# Reshaping a nanobody against a Dubosiella protein

The surface this nanobody covers is made mostly of two helical stretches and the loop between them. Leucines and alanines give it a greasy middle, with charged and polar side chains around the rim. It belongs to a CXXX repeat peptide modification system protein from Dubosiella, and the sequence used here may be just one domain.

The target: MNIEYALSDEDLEFIKNVFEKKLALEALIKSEGISANLMKDLISTYSQINAEYTNWWSKKIKELNLENSNYELQVDFENKRIVNI

The starting nanobody, a 121-residue VHH: EVQLVESGGGLVQPGGSLRLSCAASGSISDNIPVAWYRQAPGKGRELVAGIVPGDLTIYADSVKGRFTISRDNAKNTLYLQMNSLRPEDTAVYYCAFWLDDYSNGITLRYWGQGTLVTVSS

A model of the two together, with the target as the first chain:
Amino acid sequence: MNIEYALSDEDLEFIKNVFEKKLALEALIKSEGISANLMKDLISTYSQINAEYTNWWSKKIKELNLENSNYELQVDFENKRIVNI
Amino acid sequence: EVQLVESGGGLVQPGGSLRLSCAASGSISDNIPVAWYRQAPGKGRELVAGIVPGDLTIYADSVKGRFTISRDNAKNTLYLQMNSLRPEDTAVYYCAFWLDDYSNGITLRYWGQGTLVTVSS
């Protein structure tokens, strides 16, 4: 079964912003030359951003009634929708 | 290919200020991090300050409150304002950005040539 769920502009902007922050923080955390204290700050910030990402998906999975499914979902930013892989 | 050119280094007395600039010759995407690193004599490079998407800034504890990172997207330039300089800030300062290689999913970091900052009485 194909899943296609249109996202509002507000939802799309939110998840795009969170996803971009998530990727950027991952790149910094993987880099070298980071002191132990700075790494703690980066990981704390990343945990907050990752929680926002996970919470958004949890809400969308509930809205789609897919809590008990095995679908792999992603955001299609070009077509502004959630789709299954 | 992107080239980075740092400038603004020099000799300054403790308590003084310098503003470093990093001009990029190629396109720098708004969705990747940009940063300043430094390398003091006999030490490895360390991250000093960074910007991530949404203008989120990070700083090493040693420079918080004294250094400010910023960028000017119109000029494709990254800045580091350094105030209340201390002798332990003496280092070669490098700007850095990451290249997001969609083909490999590997983010490669590029450095400029560096600009020397010496804080000495």

Numbering runs sequentially along each chain and follows no antibody scheme. Every structure and outcome below is a computer prediction, with binding judged from the modelled interface and never measured.

At the start, the binder's Pro33, Val52 and Trp98 gather around the target's Leu28, while Ile58 lies against target Leu38 and Leu42. The nanobody's framework takes part too: Tyr37, Leu47 and Asp61 hydrogen-bond to target Ser31, Gly33 and Asn37, respectively, and Lys64 pairs with target Asp41.

In each round, a script makes substitutions in the parent, the leading design at that point. Substitutions always refer to the binder.

## Round 1: L56P+W98Y

With L56P+W98Y, predicted affinity is much lower. In the parent, Leu56 in CDR2 rests on target Thr45, and Trp98 in CDR3 covers target Leu28. The variant cannot be placed reliably, so its contacts are unknown. Proline restricts the backbone and tyrosine offers a smaller ring, and either could be responsible.

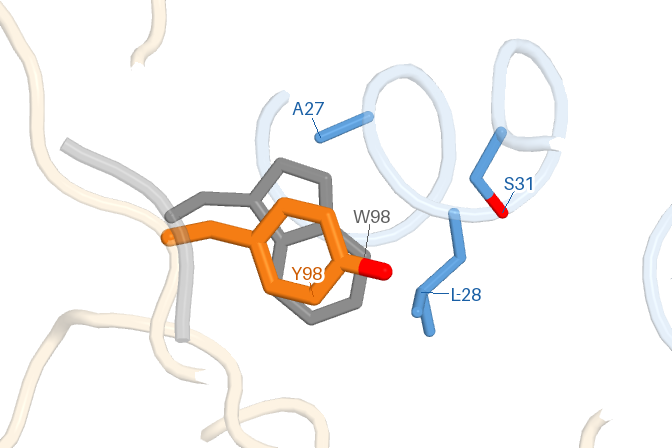
W98Y laid onto the parent's pose near Ala27, Leu28 and Ser31, with the old side chain gray, the new one orange and target residues blue. Dashes in these pictures mark polar contacts in a single prediction; a bond that most other predictions lack is treated as absent in the text.

## Round 2: V52S+I58V

The modelled interface deteriorates with V52S+I58V, and no dependable pose emerges. Both CDR2 residues had met target leucines: Val52 at Leu28, Ile58 at Leu38 and Leu42. Serine is polar and valine is a carbon shorter than isoleucine, so the pair plausibly leaves this greasy patch less well covered.

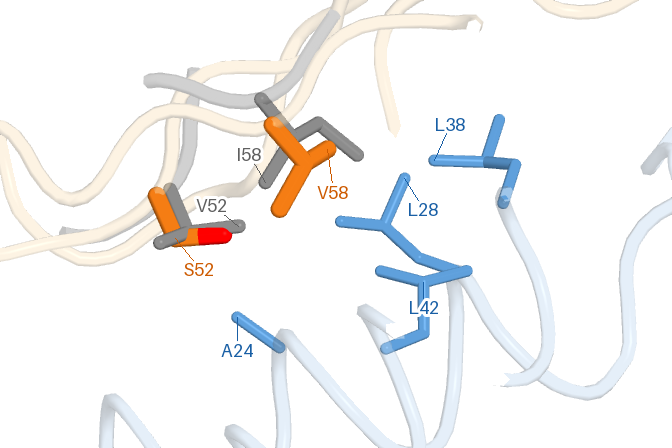
V52S and I58V with target Ala24, Leu28, Leu38 and Leu42.

## Round 3: N31Q+P53L+L56D

N31Q+P53L+L56D lowers predicted affinity. The original residues touch target Glu20, Ala24 and Thr45, respectively, but where their replacements sit is uncertain. Trading a leucine for a charged aspartate could be costly, as could freeing a CDR2 backbone that proline had stiffened.

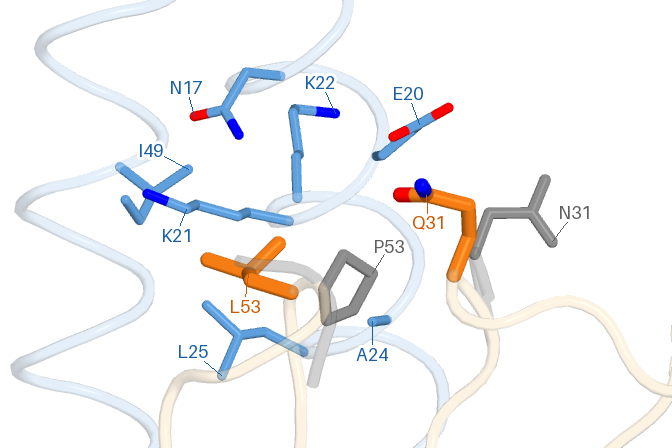
N31Q and P53L laid onto the parent's pose near target Glu20, Lys21 and Ala24.

## Round 4: V52W+G54S+R109Y

After V52W+G54S+R109Y, the modelled interface deteriorates sharply, leaving no trustworthy pose. In the parent, Gly54 only grazes target Lys21, and Arg109 in CDR3 skims target Ser31 and Glu32. Val52 sits directly against target Leu28, which makes the bulky tryptophan a natural suspect, though it is not tested alone.

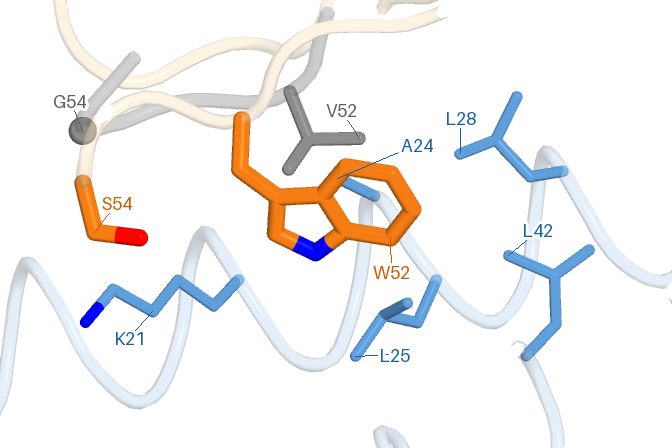
V52W and G54S beside target Lys21, Ala24, Leu25 and Leu28.

## Round 5: V52F+W98F

Predicted affinity is lower for V52F+W98F. Both positions had contacted target Leu28, and the model cannot settle on a placement for the variant. Phenylalanine keeps them hydrophobic while enlarging one and shrinking the other, which suggests that shape matters here as well as greasiness.

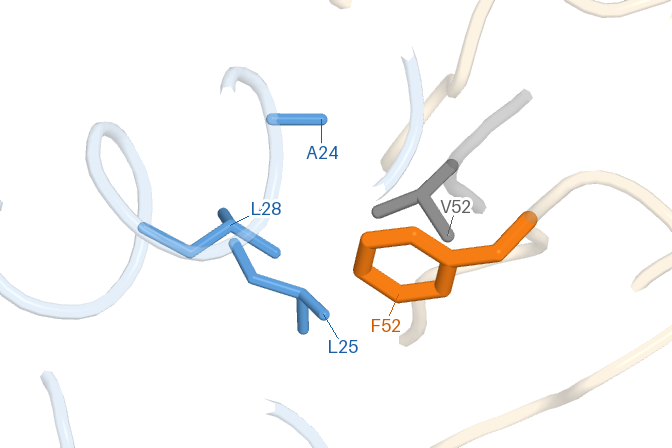
V52F near target Ala24, Leu25 and Leu28.

## Round 6: P33D+Y59R

P33D+Y59R makes the modelled interface deteriorate, again without a reliable pose. Pro33 in CDR1 had nestled against target Ala24 and Leu28, whereas Tyr59 in CDR2 only brushed target Leu38. Aspartate would be expensive to bury on that nonpolar surface, although the arginine may contribute too.

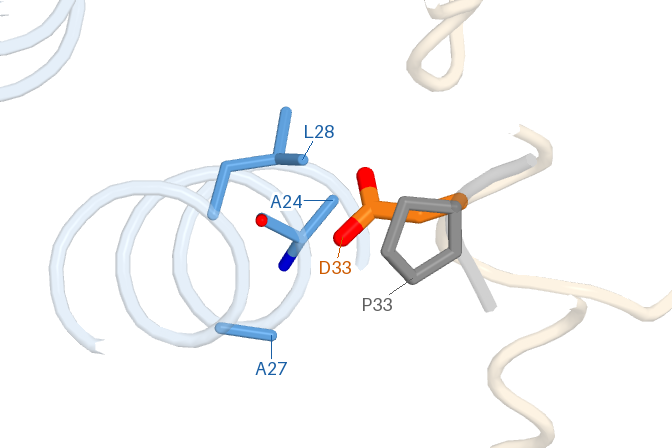
P33D with target Ala24, Ala27 and Leu28.

## Round 7: D100R+N104G+G105S

With D100R+N104G+G105S, predicted affinity is higher. None of these CDR3 positions had a steady contact with the target. Now Arg100 and Gly104 lightly touch target Leu23, while Ser105 stays clear.

Such faint contacts hardly explain the gain. Replacing an acid with a base may suit the neighborhood of target Glu20, and moving a glycine may let the loop bend differently. The variant becomes the parent.

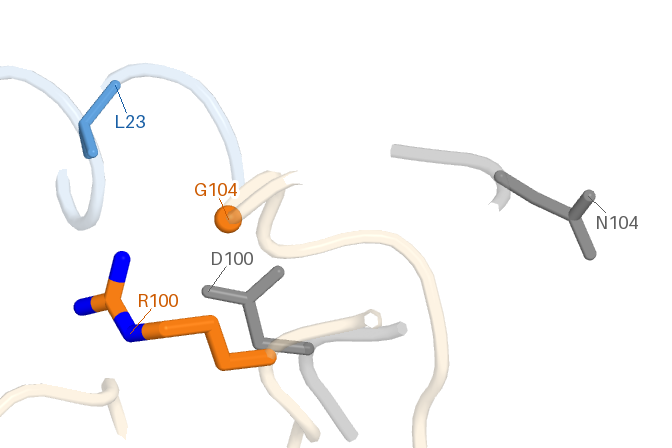
D100R and N104G beside target Leu23.

## Round 8: V52W+I58W

Predicted affinity is far lower with V52W+I58W. In this parent, Val52 meets target Ala24 and Leu28, and Ile58 still meets Leu38 and Leu42. The variant has no credible pose. Two large, rigid indoles may simply not fit where compact side chains lay against the helices.

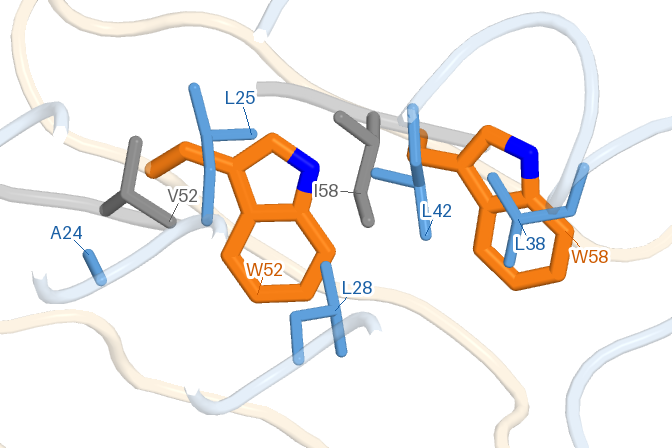
V52W and I58W among target Ala24, Leu25, Leu28, Leu38 and Leu42.

## Round 9: I58N+R109H

The modelled interface deteriorates under I58N+R109H. Asn58 keeps target Leu42 but gives up Leu38, and His109 loses the salt bridge that Arg109 makes to target Glu32 in this parent. Binder Pro33 and Val52 also slip off target Leu28, although Leu47 picks it up. A polar amide is probably a poor partner for leucines, but its effect is mixed with the histidine's.

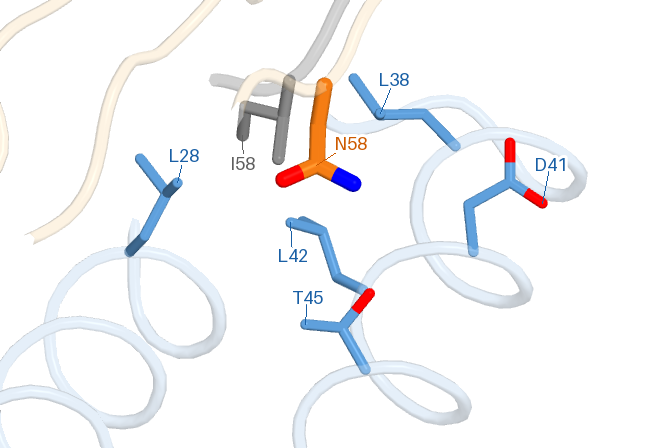
I58N near target Leu38, Asp41, Leu42 and Thr45.

## Round 10: I58M+R100L

I58M+R100L leaves predicted affinity about the same. Met58 reaches target Leu42 and Thr45, letting go of Leu38. Leu100 lies against target Glu20 and Leu23, more closely engaged than the arginine was. Elsewhere, binder Tyr102 gains a hydrogen bond to Glu20, while Pro33 loses target Leu28. Gains and losses seem to balance, and the parent stays.

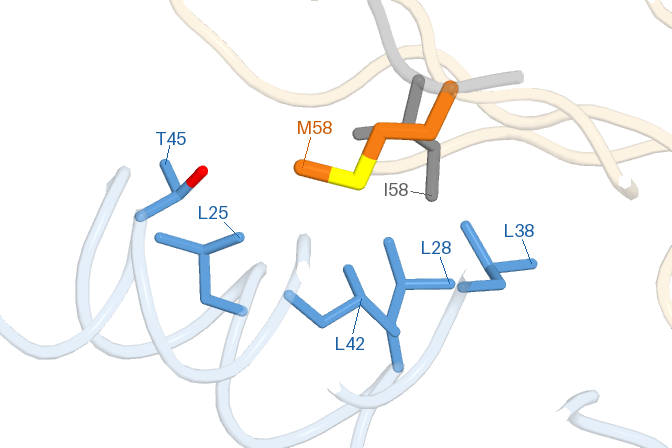
I58M with target Leu38, Leu42 and Thr45.

## Round 11: L56I+I58L

The modelled interface improves with L56I+I58L. Leu56 had only skimmed target Thr45 in this parent, and Ile56 settles against it. Leu58 holds target Leu42 but not Leu38, and binder Tyr37 loses a hydrogen bond to the backbone of target Glu32.

Both substitutions preserve size and hydrophobicity while moving a branch point, so a subtly better fit is the likely explanation. They are carried forward together.

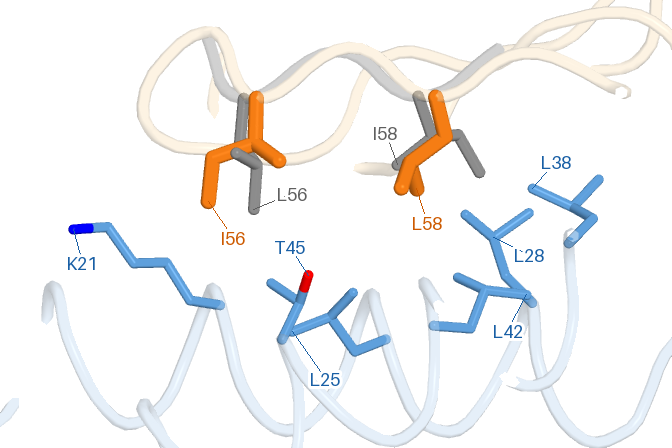
L56I and I58L near target Lys21, Leu25, Leu38, Leu42 and Thr45.

## Round 12: W98Y+S103L

For W98Y+S103L, predicted affinity is lower. Tyr98 retains the tryptophan's contact with target Leu28 and adds a hydrogen bond to Ser31. However, binder Tyr37 loses its own bond to that serine, and the salt bridge from Arg109 to target Glu32 disappears. Position 103 stays off the target before and after. The new hydroxyl may just displace an existing partner, so the extra bond is no net gain.

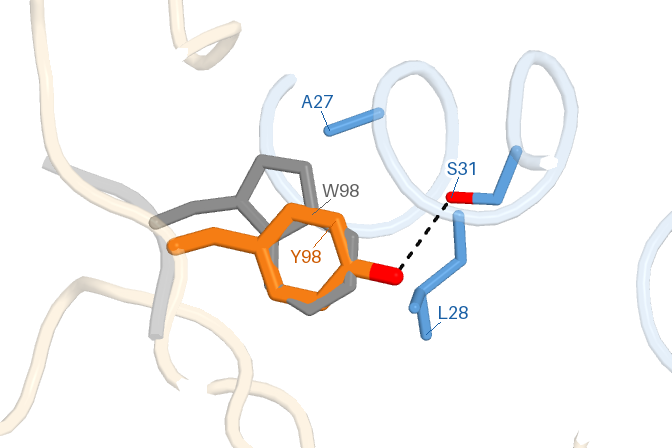
W98Y beside target Ala27, Leu28 and Ser31.

## Round 13: P33V+V52W+P53E

P33V+V52W+P53E causes a steep deterioration in the modelled interface. Val33 keeps target Ala24 and Leu28, and Trp52 keeps Ala24, Leu25 and Leu28. Where Pro53 lay along target Glu20, Lys21 and Ala24, Glu53 brings a negative charge close to Glu20.

Binder Leu58 also leaves target Leu42, and Asn31 leaves Glu20. Repulsion may play a part, and the tryptophan may wedge the surfaces apart even while touching the same residues.

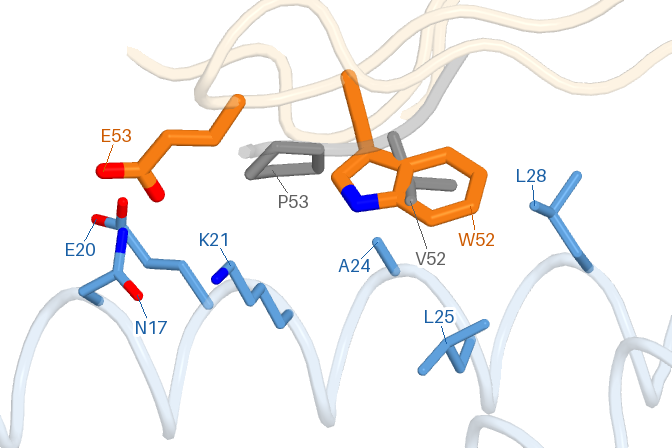
V52W and P53E with target Glu20, Lys21, Ala24, Leu25 and Leu28.

## Round 14: P53E+R109H

Predicted affinity is essentially unchanged by P53E+R109H, so the parent is kept. This time Glu53 hydrogen-bonds to target Asn17 and rests against Lys21, giving up the proline's contacts with Glu20 and Ala24. His109 again forfeits the salt bridge to target Glu32.

Both substitutions appear tolerable, which shifts suspicion toward their companions: Asn58 in round 9, and Trp52 or Val33 in round 13.

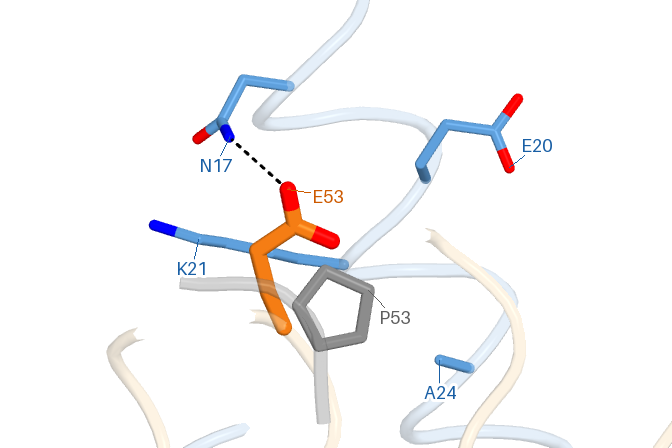
P53E near target Asn17, Glu20, Lys21 and Ala24.

## Round 15: P33M+R109Y

With P33M+R109Y, the modelled interface deteriorates. Met33 touches target Leu28 but loses the proline's contact with Ala24, and Tyr109 offers nothing in place of the salt bridge to target Glu32. Binder Tyr37 also loses target Ser31, and Val52 loses Leu28. A long side chain at 33 may crowd its neighbors, though the tyrosine cannot be excluded.

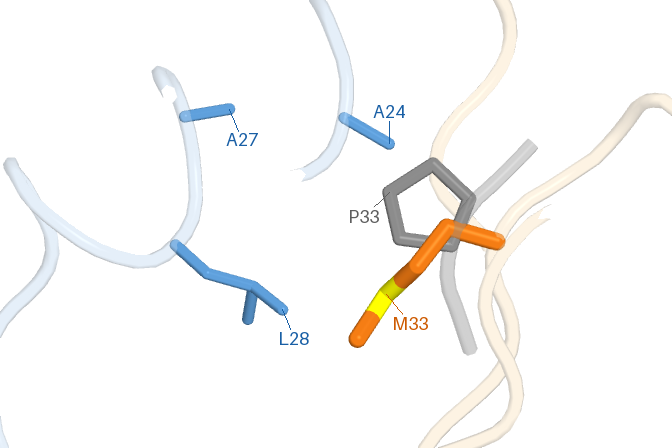
P33M with target Ala24, Ala27 and Leu28.

## Round 16: Y59F+R109V

The modelled interface holds steady with Y59F+R109V. Phe59 brushes target Leu38 just as the tyrosine did. Val109 cannot pair with target Glu32, though binder Tyr37 regains its hydrogen bond to that residue's backbone. The salt bridge looks dispensable, perhaps because water competes for charges at the rim. Neither substitution is adopted.

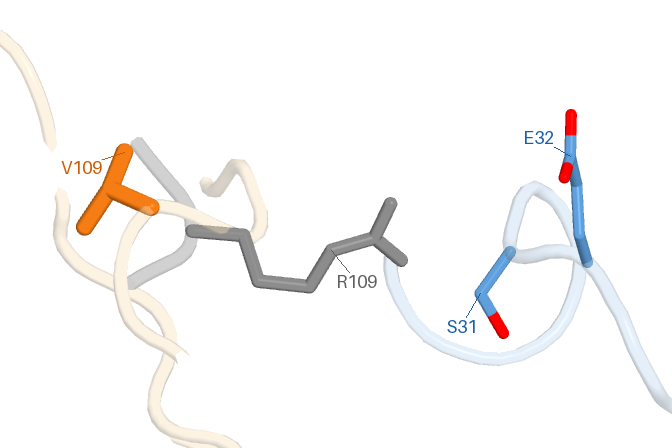
R109V near target Ser31 and Glu32.

## Round 17: P53W+L58Y

Predicted affinity is lower with P53W+L58Y. Trp53 meets target Lys21 and Leu25, abandoning Glu20 and Ala24. Tyr58 spreads beyond Leu42 to target Leu25, Leu38 and Asp41, and hydrogen-bonds to Thr45. The broader contacts do not explain the decline. Accommodating the large rings may strain the fit.

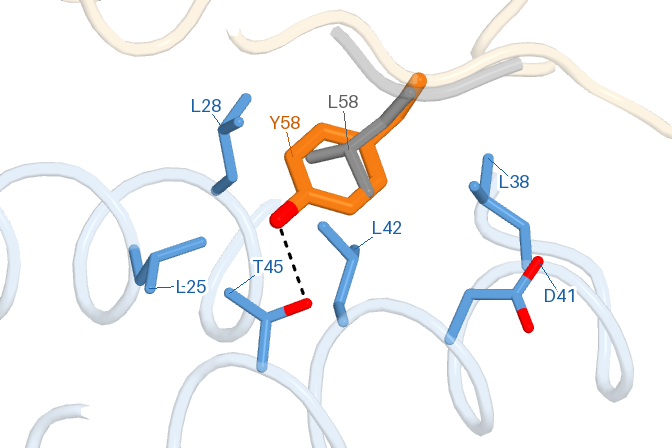
L58Y among target Leu25, Leu38, Asp41, Leu42 and Thr45.

## Round 18: P33A+P53K

P33A+P53K brings higher predicted affinity. Lys53 keeps the proline's contacts with target Glu20 and Lys21, loses Ala24, and forms a salt bridge with Glu20. Ala33 withdraws from target Leu28 and only grazes Ala24, while neighboring binder Ile32 comes to lie along Glu20, Leu23 and Ala24.

Some contacts go, including binder Asn31 with Glu20, Val52 with Leu28 and Ile106 with Leu23. Lysine complements the acid, and alanine may let CDR1 reseat itself, but their contributions cannot be separated. Both are kept.

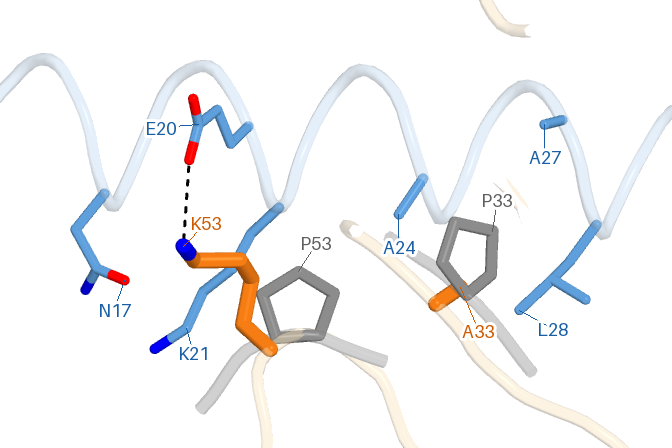
P33A and P53K with target Glu20, Lys21, Ala24 and Leu28.

## The resulting design

The best design overall carries P33A+P53K+L56I+I58L+D100R+N104G+G105S. Its predicted affinity is far higher than the starting nanobody's, and its interface is modelled with confidence.

Its sequence: EVQLVESGGGLVQPGGSLRLSCAASGSISDNIAVAWYRQAPGKGRELVAGIVKGDITLYADSVKGRFTISRDNAKNTLYLQMNSLRPEDTAVYYCAFWLRDYSGSITLRYWGQGTLVTVSS

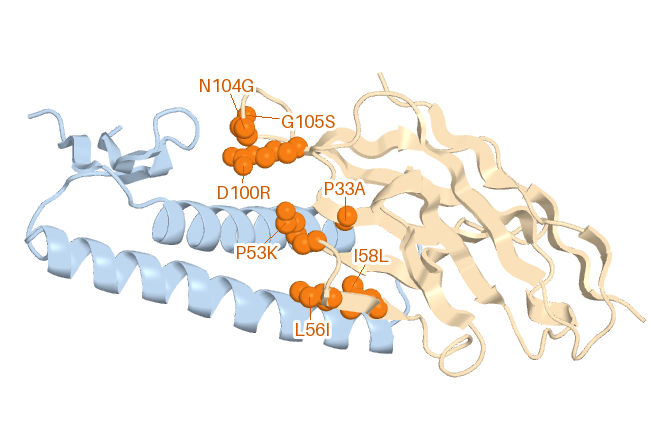
The final complex, with the target pale blue, the binder pale orange and the side chains that differ from the start as orange spheres.

## What this target wants from a binder

Over the greasy middle, the predictions favor modestly sized aliphatic side chains. In the final model, binder Ile32 covers target Leu23 and Ala24, Val52 meets Lys21, Ala24 and Leu25, Ile56 meets Lys21 and Thr45, and Leu58 lies against Leu38 and Leu42. Trp98, on target Leu28, is the large ring worth keeping. Every variant that replaces it or Val52 has lower predicted affinity, though always with other substitutions present.

Near target Glu20, the model leans toward positive charge. Binder Lys53 and Arg100 both end up in salt bridges with it, and the arginine also touches target Phe19, Leu23 and Phe77. Neither charge looks obligatory, since variants with Glu53 or Leu100 can match their parents. Binder Asp55 pairs with target Lys21 nearby.

The framework contacts of binder Tyr37, Leu47, Asp61 and Lys64 appear in both the first and final models and seem worth preserving, although none is tested by substitution. Arg109 looks more negotiable.

The predictions argue against aromatic rings or small polar residues at binder positions 52 and 58, and against long or acidic side chains at 33, where alanine is accepted. On this surface, they favor a close fit over a bigger side chain that merely touches more of the target.